# Designing an antibody Fv against ferrous iron transport protein A

The target is ferrous iron transport protein A from Bacillota: MEGAKMPLRMAPLGEEVEIRRLAADEKVKRHLENLGLAVGQRVTVLSAEGGAVILRVKDGRMALDRQMSAGIFI

The starting antibody Fv is: VH: EVTLKESGPALVKPTQTLTLTCTFSGFSSDPSDMKAGWIRQPPGKALEWLANILRRDKKVYNPSLKNRLTISKDTSKNQVVLTMTNMDPVDTATYYCARVFHKILDVWGQGTMVTVSS VL: DIQMTQSPSSLSASVGDRVTITCLASEDNDLLIAWYQQKPGKAPKLLIYANKFLHSGVPSRFSGSGSGTDYTLTISSLQPEDFATYYCQQDENGIITFGGGTKVEIK

The predicted pose of the binder on its target:
């Protein structure tokens, strides 16, 4: 497969993308998974300025700081 | 393998409208997901981005040129069309189309040279 | 609008040299920079995306780095086929800007 090296912030705003890999330490990875951001989950990036990301996931919106967003690959 | 090819006139007179067509070949995904951009390069000069057309027909234009540019796509023909009005000799350049993949331009056409002169 | 100031505009180097090319962003937006290589008469081709990731098929002598306003492309050991013009590129909120280019010439 493509190798999943495209960081989440490279996603075009408003387009649904699929999480392909989580590359974060275990504590951050577990936190992301508890928020519903697991491999295979589809998300829409609504804002991606300055390393911070606002996502739509299913029916909700959430904000990820730089550390959390940096560990998500699409 | 996706390839892109630009077509249009090699010579345009000042004040005329330029129309360029980018044709995708080898595109295997849903044609409505076709995303493309146009970039120009005057001889010996730097690249200048002109416009993108994205999924769901979202269009983004270079702000300094947006009053002169129109981008559209015809998914039935695998084509993206750029129109640039009021051409001037300073618009003489090689015009490239490229596939937009996320925030990058990963496949480029060979380019087409457009000369604007009276 | 974010402008990318690329330096140097040209440089001369020998095969085997380490070459570093810099792009400076007009604002500190922690950008994701792409780098392109262009040979005369040819279209650009992608080398690096998201500051540091090599595009498929790009030799490992190419690397990218940077954050904040300063971004670099490095060629660790210049090869004859690397004599070309290099461009950085950013995409902030759908608006794409390129650097002015760096021509790498044989010494």
């Amino acid at each position: 497969m493509e190798g999943a090296k495209m960081p989440l912030r490279m996603a075009p705003l408003g387009e649904e993308v699929e999480i392909r890999r989580l590359a974060a330490d275990e504590k951050v990875k577990r936190h992301l998974e508890n928020l519903g951001l697991a491999v295979g989950q589809r998300v829409t990036v609504l804002s991606a300025e300055g390393g911070a990301v606002i996502l739509r996931v299913k029916d909700g919106r959430m904000a990820l700081d730089r550390q959390m967003s940096a560990g998500i690959f699409i | 393998e996706v390839t892109l090819k630009e077509s249009g006139p090699a010579l345009v007179k000042p004040t005329q409208t330029l129309t360029l067509t980018c044709t995708f070949s080898g595109f295997s995904s849903d044609p409505s997901d076709m995303k493309a951009g146009w970039i120009r390069q005057p001889p010996g000069k730097a690249l200048e981005w002109l416009a993108n057309i994205l999924r769901r027909d979202k269009k983004v234009y270079n702000p300094s040129l947006k009053n002169r540019l129109t981008i559209s796509k015809d998914t039935s023909k695998n084509q993206v069309v750029l129109t640039m009005t009021n051409m001037d000799p300073v618009d003489t350049a090689t015009y490239y189309c490229a596939r937009v993949f996320h925030k990058i331009l990963d496949v480029w056409g060979q380019g087409t040279m457009v000369t604007v002169s009276s | 609008d974010i402008q990318m100031t690329q330096s140097p505009s040209s440089l001369s180097a020998s095969v085997g040299d380490r070459v570093t090319i810099t792009c400076l962003a007009s604002e500190d937006n922690d950008l994701l920079i792409a780098w392109y290589q262009q040979k005369p008469g040819k279209a650009p081709k992608l080398l690096i995306y998201a500051n540091k990731f090599l595009h498929s098929g790009v030799p490992s002598r190419f690397s990218g780095s940077g954050s904040g306003t300063d971004y670099t492309l490095t060629i660790s050991s210049l090869q004859p086929e690397d004599f070309a013009t290099y461009y950085c590129q950013q995409d902030e909120n759908g608006i794409i800007t390129f650097g002015g280019g760096t021509k790498v010439e044989i010494k």

Binder residues carry H: (heavy chain) or L: (light chain), and target residues have no prefix. Numbering is sequential along each chain.

The site centres on a hydrophobic patch formed by Met6, Pro7, Pro12 and the helical Met10, with Phe73 nearby. CDR-H3, CDR-L1 and CDR-L2 cover it. Around it, Glu15 forms salt bridges with H:Lys35 and H:Arg55, Arg9 and Arg66 pair with L:Asp30, and Glu49 faces CDR-L3.

All structures and binding outcomes here are computed, and none has been measured. Each mutant is built from and compared with the incumbent, the best design so far.

## Mutant 1

Q: Is H:H102I harmful or helpful?

A: Very harmful, the prediction says. H:His102 in CDR-H3 rests against Met6, Met10 and Pro12, and with isoleucine no reliable complex emerges. A branched side chain may fit poorly where a flat ring sat.

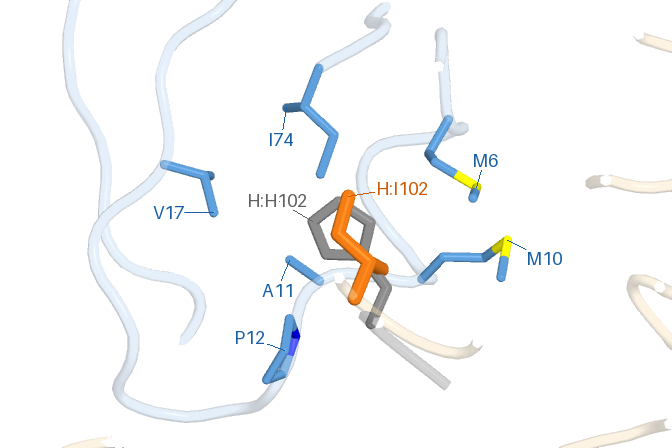
H:H102I near Met6, Met10 and Pro12, with the old side chain gray, the new one orange and target residues blue. The close-ups each come from a single predicted structure, whose polar contacts are dashed; the text goes by what most predictions agree on, which may be fewer bonds.

## Mutant 2

Q: May I ask whether L:L32M/L:E92Y is bad news for binding?

A: No, it's predicted to be good news, and this becomes the incumbent. In CDR-L1, methionine keeps leucine's contacts with Arg9 and Met10 and adds Pro7. In CDR-L3, tyrosine replaces a like charge beside Glu49 with a hydrogen bond. H:Asp106, L:Tyr49 and L:His55 also gain contact with Met1. Either edit could be responsible.

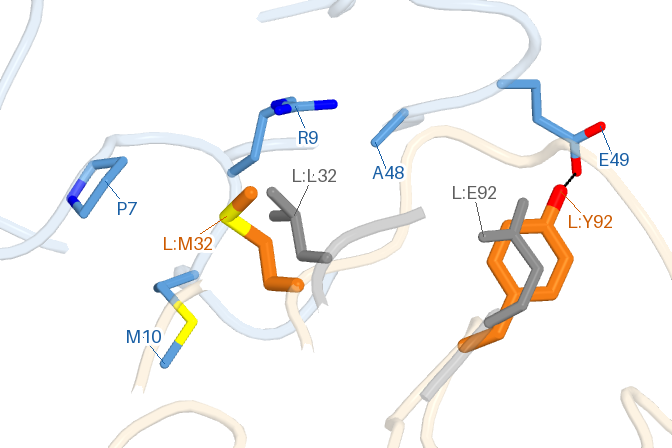
L:L32M/L:E92Y with Pro7, Arg9, Met10 and Glu49.

## Mutant 3

Q: Could H:I104V/L:Y49I give the binder a tighter hold?

A: No, the modelled hold is far looser. H:Ile104 in CDR-H3 and the framework's L:Tyr49 both lie against Met1 and Met6. The mutant cannot be placed with confidence, perhaps because smaller side chains leave those methionines poorly covered.

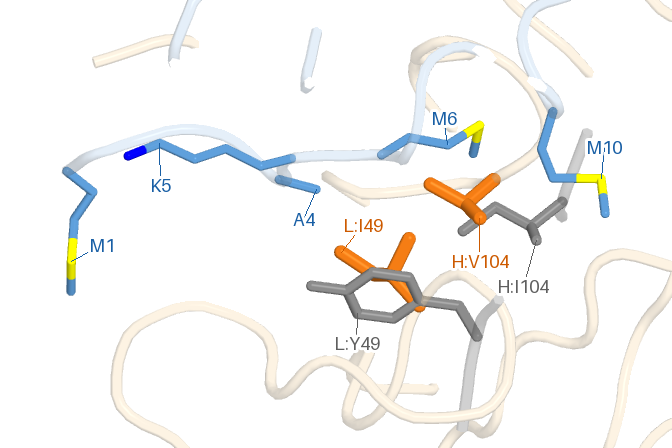
H:I104V/L:Y49I with Met1 and Met6.

## Mutant 4

Q: What happens to binding if we go with H:F101R/L:A50L?

A: Predicted binding gets much weaker, with no dependable pose. In the incumbent, H:Phe101 of CDR-H3 touches Met1 and Met6, while L:Ala50 of CDR-L2 tucks against Pro7 and Met10. Charge at the first position or bulk at the second could be the cause.

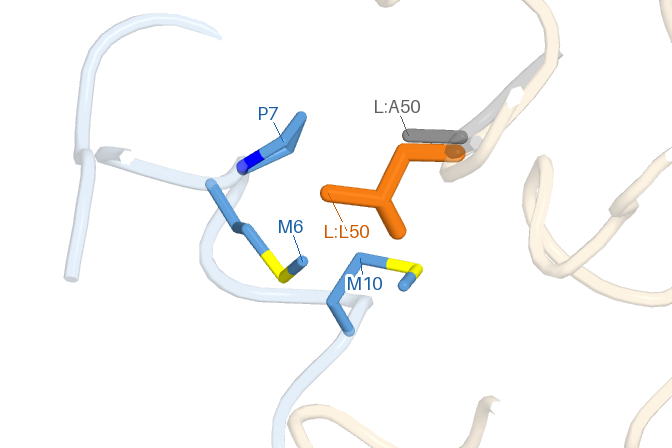
L:A50L laid onto the earlier design's pose, beside Pro7 and Met10.

## Mutant 5

Q: Is L:A50K harmful or helpful?

A: Very harmful, by the computed result. This edit alone leaves the complex unresolved. Alanine's spot against Pro7 and Met10 probably has neither the room nor the polarity for a long, charged lysine.

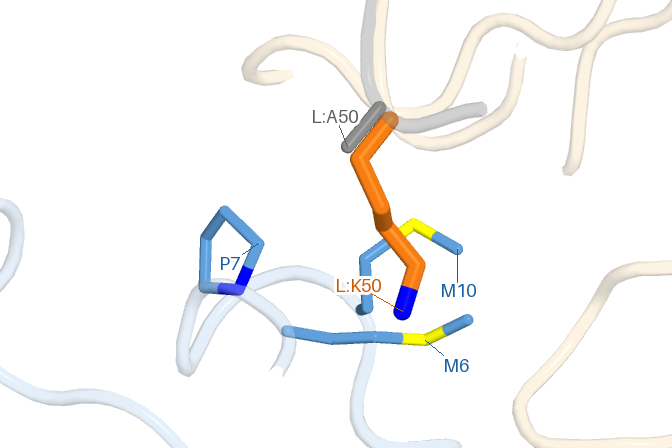
L:A50K overlaid on the earlier pose, with Met6, Pro7 and Met10.

## Mutant 6

Q: If you don't mind my asking, is L:H55M bad news for binding?

A: No, it's predicted to be neither good nor bad, so the incumbent stays. Histidine and methionine both lean on Met1 from CDR-L2, suggesting some tolerance here.

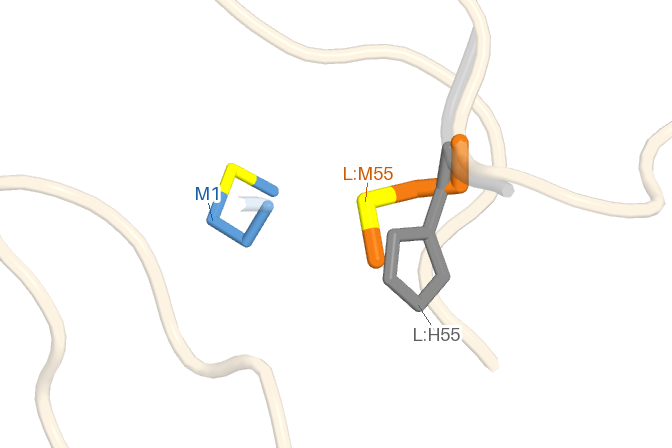
L:H55M beside Met1.

## Mutant 7

Q: Could H:F101L/L:A50F tighten the binder's hold?

A: No, a much looser hold is expected, and no clear pose emerges. The edits remove a ring beside Met1 and Met6 and add one beside Pro7 and Met10. Crowding at L:50 would fit the leucine and lysine results, though H:F101L may contribute.

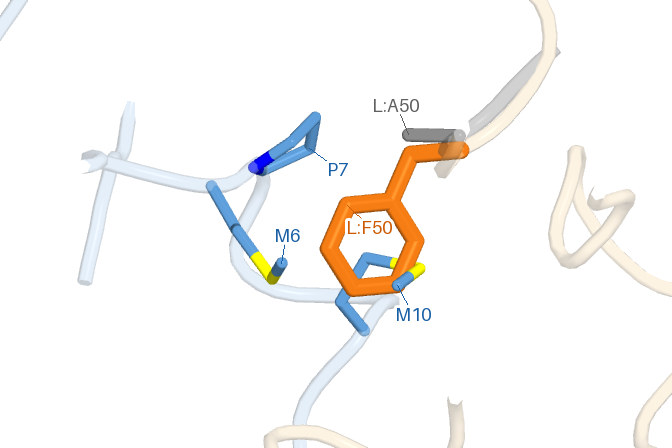
L:A50F placed on the earlier pose, near Pro7 and Met10.

## Mutant 8

Q: What happens to binding with H:R55L/H:F101Y?

A: It improves in the model, and both edits join the incumbent. In CDR-H2, leucine still touches Glu15 but gives up arginine's salt bridge. H:Tyr101 keeps phenylalanine's contact with Met6 but loses Met1. These contacts don't explain the gain, and neither edit can be credited alone.

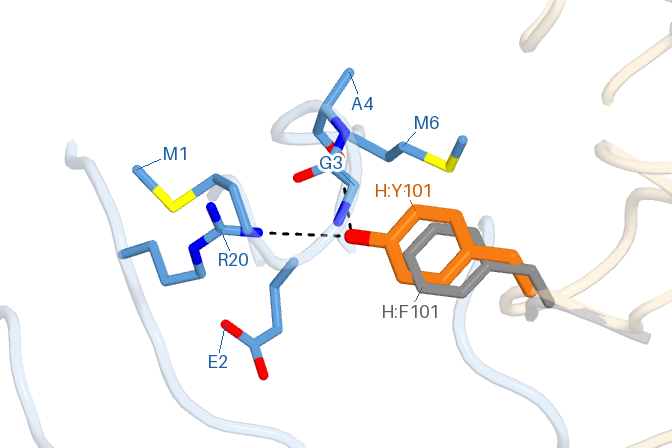
H:F101Y with Met1, Glu2, Gly3, Ala4 and Met6.

## Mutant 9

Q: Does H:K103T harm or help?

A: It does great harm to predicted binding. H:Lys103 in CDR-H3 hydrogen-bonds to the Arg9 backbone, lies against Met10 and shares a backbone hydrogen bond with it. Threonine yields no trustworthy pose, plausibly because it is too short or its branching disturbs the loop.

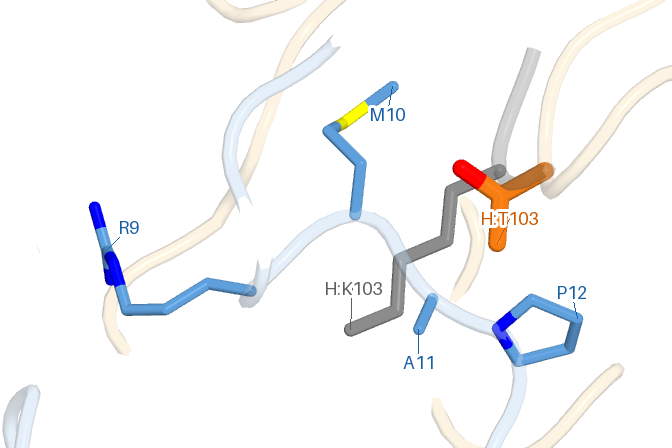
H:K103T with Arg9 and Met10.

## Mutant 10

Q: May I ask whether L:D30E is bad news?

A: No, computed binding is about the same, and the incumbent keeps aspartate. Both CDR-L1 acids touch Arg9 and form a salt bridge with Arg66. Glutamate adds packing against Gly51 and Arg66, and its backbone hydrogen-bonds to Arg9, without evident benefit.

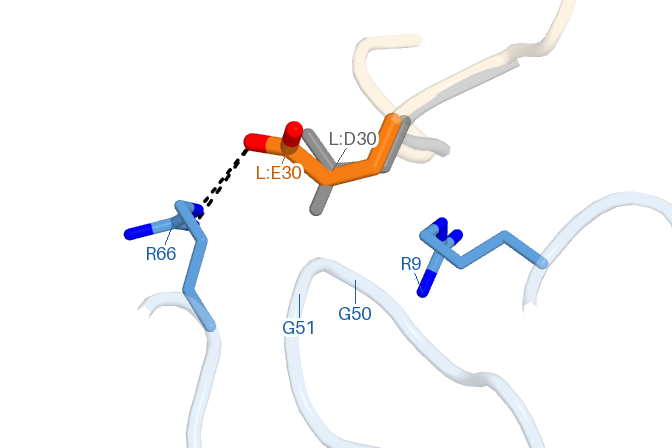
L:D30E with Arg9, Gly51 and Arg66.

## Mutant 11

Q: Could H:L55R/L:N93P give a tighter hold on the target?

A: No, the predicted hold is far looser. Arginine regains the Glu15 salt bridge and bonds to the Glu16 backbone, but approaches the like-charged Arg42. In CDR-L3, proline loses asparagine's faint contact with Leu13 and Glu49. Charge repulsion, a loop distorted by proline, or both may outweigh the new bonds.

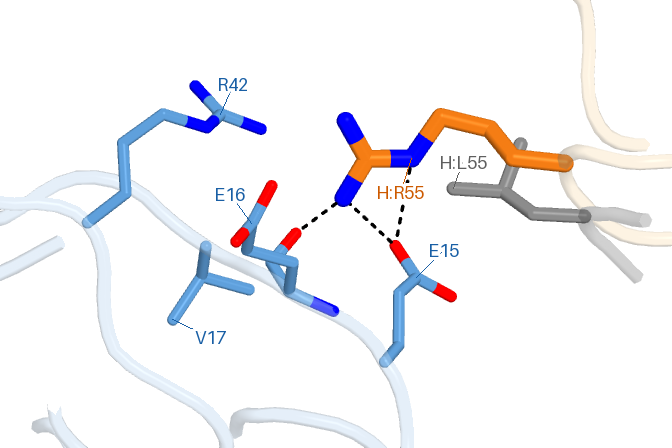
H:L55R with Glu15, Glu16 and Arg42.

## Mutant 12

Q: What happens if we go with H:H102E/H:K103V?

A: Modelled binding gets much weaker, and the pose becomes uncertain. Glutamate brings a charge to where histidine meets the nonpolar Met6, Met10 and Ile74. Valine cannot reproduce lysine's hydrogen bond to the Arg9 backbone. Either change might suffice.

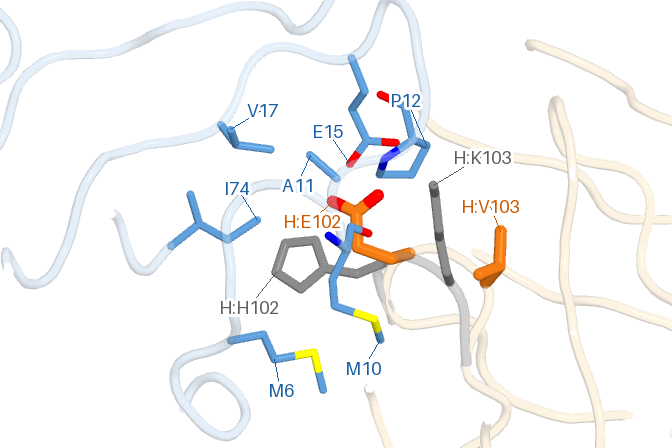
H:H102E/H:K103V laid onto the earlier pose, with Met6, Met10 and Ile74.

## Mutant 13

Q: Is H:Y101V/L:M32Q harmful or helpful?

A: Very harmful in the prediction, which finds no convincing complex. Valine removes the ring against Met6, and glutamine puts a polar amide where methionine meets Pro7, Arg9 and Met10. Both could erode the hydrophobic packing, but their effects aren't separated.

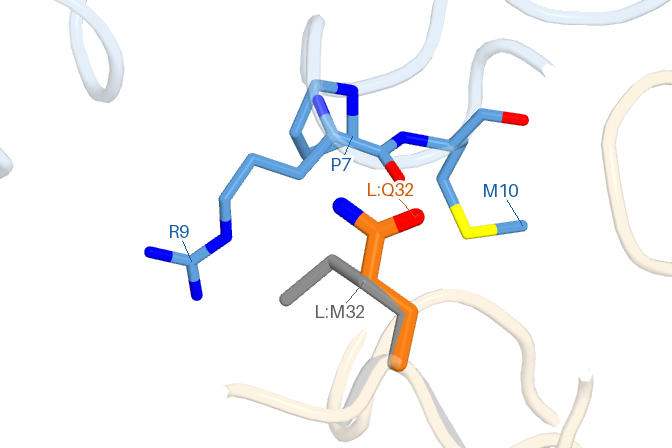
L:M32Q overlaid on the earlier pose, with Pro7, Arg9 and Met10.

## Mutant 14

Q: I would like to ask whether H:H102F is bad news for binding.

A: No, it's good news for predicted binding, and this is the new incumbent. Phenylalanine meets Met6, Met10 and Ile74 as histidine does, and its less polar ring probably suits them better. Elsewhere, H:Tyr101 gains a hydrogen bond to the Met1 backbone, L:Asp28 forms a salt bridge with Arg66, and L:Asp30 settles against Arg66. H:Lys35 loses its packing with Glu15, as does H:Ile104 with Met6.

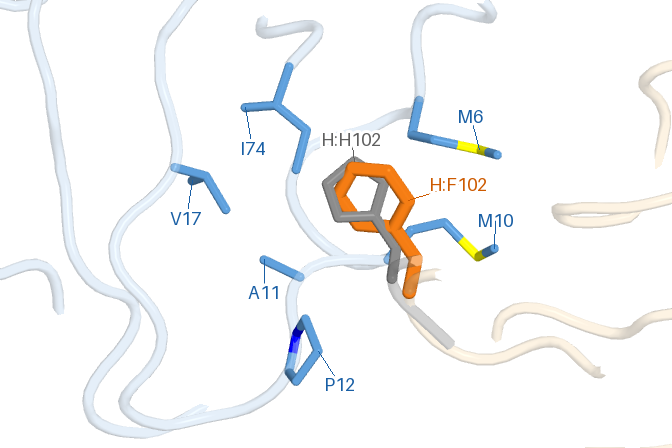
H:H102F with Met6, Met10 and Ile74.

## Mutant 15

Q: Could L:D28T give the binder a tighter hold?

A: No, the computed hold is looser. Neutral threonine loses this CDR-L1 position's salt bridge with Arg66. L:Asn29 also loses its backbone bond to Arg9, L:Asp30 its packing with Arg66, and L:Met32 its contact with Pro7. The aspartate may therefore help seat the whole loop.

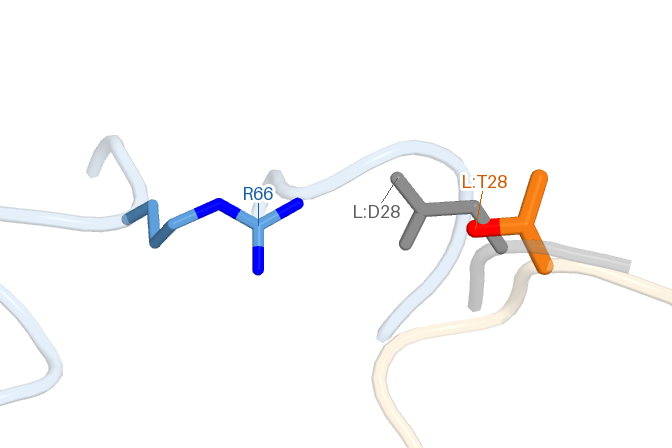
L:D28T beside Arg66.

## Mutant 16

Q: What happens to binding with H:R56K/H:F102H?

A: It is predicted to weaken. H:Arg56 in CDR-H2 only grazes Gly14, and lysine makes no lasting contact. Histidine keeps phenylalanine's partners, but L:Asp28 loses its Arg66 salt bridge, and L:Asn29 and L:Asp30 lose their backbone bonds to Arg9. Mutant 14 suggests that the return to histidine contributes.

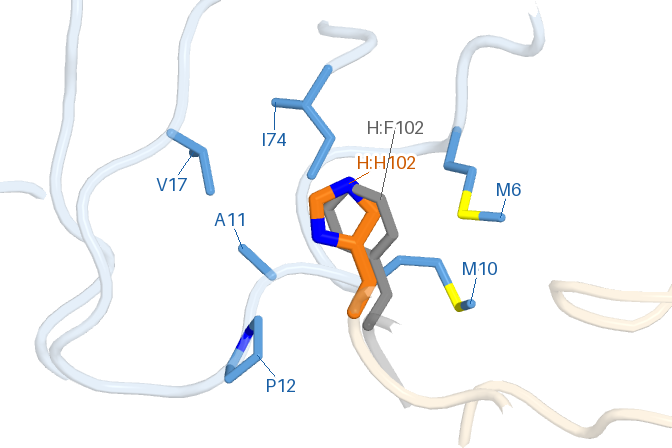
H:F102H with Met6, Met10 and Ile74.

## Mutant 17

Q: Is H:F102N harmful or helpful?

A: Harmful, according to the model. Asparagine keeps Met6 and Met10 but trades Ile74 for Pro12. The salt bridge from L:Asp28 to Arg66 disappears, as does L:Asn93's contact with Leu13. A small polar amide likely fills this hydrophobic spot less well.

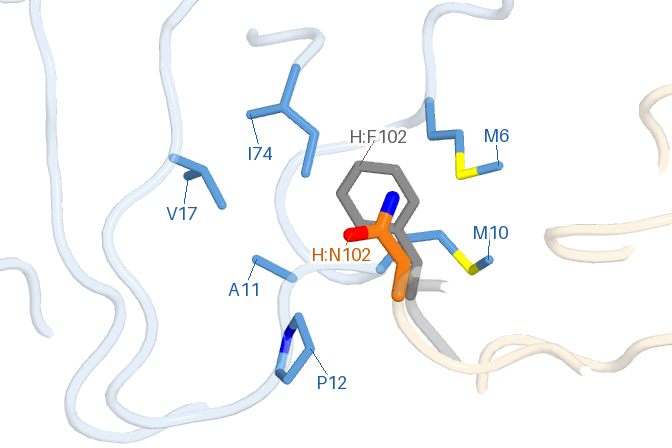
H:F102N with Met6, Met10, Pro12 and Ile74.

## Mutant 18

Q: Might I ask whether H:K35R/H:F102L is bad news?

A: Yes, very bad news for predicted binding. Arginine in CDR-H1 preserves the Glu15 salt bridge, and leucine still meets Met6, Met10 and Ile74, so the contacts leave the drop unexplained. Losing the ring may matter, as with isoleucine, but H:K35R could share the blame.

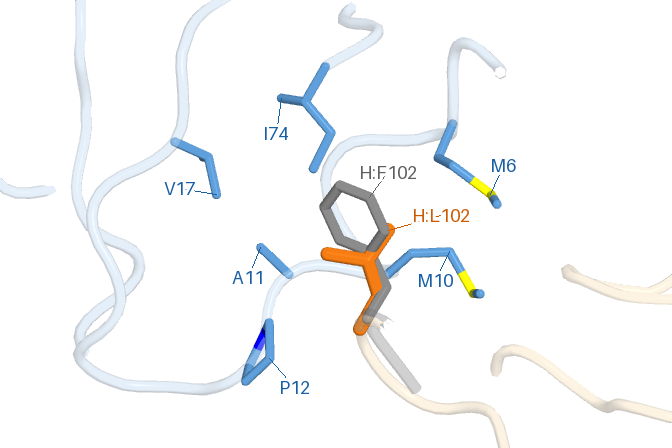
H:F102L with Met6, Met10 and Ile74.

## What the target wants from a binder

The best design overall is mutant 14, which carries H:R55L/H:F101Y/H:H102F/L:L32M/L:E92Y. It has a confidently modelled interface and is predicted to bind far better than the start.

Its sequence is: VH: EVTLKESGPALVKPTQTLTLTCTFSGFSSDPSDMKAGWIRQPPGKALEWLANILLRDKKVYNPSLKNRLTISKDTSKNQVVLTMTNMDPVDTATYYCARVYFKILDVWGQGTMVTVSS VL: DIQMTQSPSSLSASVGDRVTITCLASEDNDLMIAWYQQKPGKAPKLLIYANKFLHSGVPSRFSGSGSGTDYTLTISSLQPEDFATYYCQQDYNGIITFGGGTKVEIK

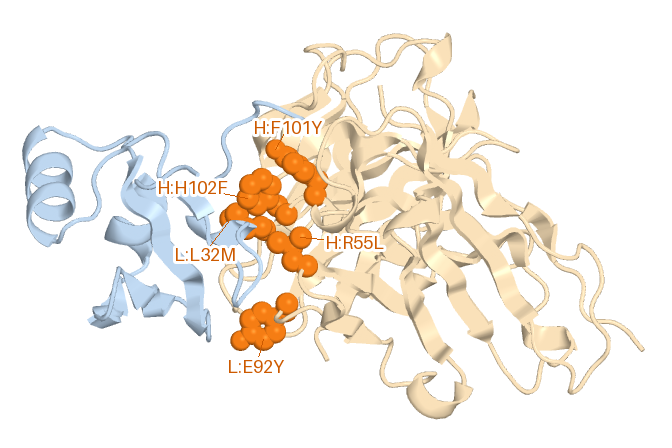
The whole final complex, with the target pale blue, the binder pale orange and side chains that differ from the start as orange spheres.

The predictions favor close, largely nonpolar cover over Met1, Met6, Pro7 and Met10. At H:102 they prefer an aromatic ring, with phenylalanine ahead of histidine and asparagine, while mutants carrying isoleucine, leucine or glutamate fare very poorly. They also favor a small alanine at L:50 and a long lysine at H:103 that reaches the Arg9 backbone. H:Tyr101, H:Ile104, L:Met32 and L:Tyr49 complete the cover, though the evidence for these comes from paired edits.

At the rim, the favored design has acids at L:28 and L:30 facing Arg66, H:Lys35 opposite Glu15, and a neutral hydrogen-bonding tyrosine at L:92 beside Glu49. Extra contacts guarantee nothing: glutamate at L:30 adds some without gain, and the best design does without a salt bridge from H:55.

The predictions argue against bulk or charge at L:50, shortening H:103 and removing the acid at L:28. Less certainly, they discourage losing the rings at H:101 and L:49, a polar side chain at L:32, and proline at L:93.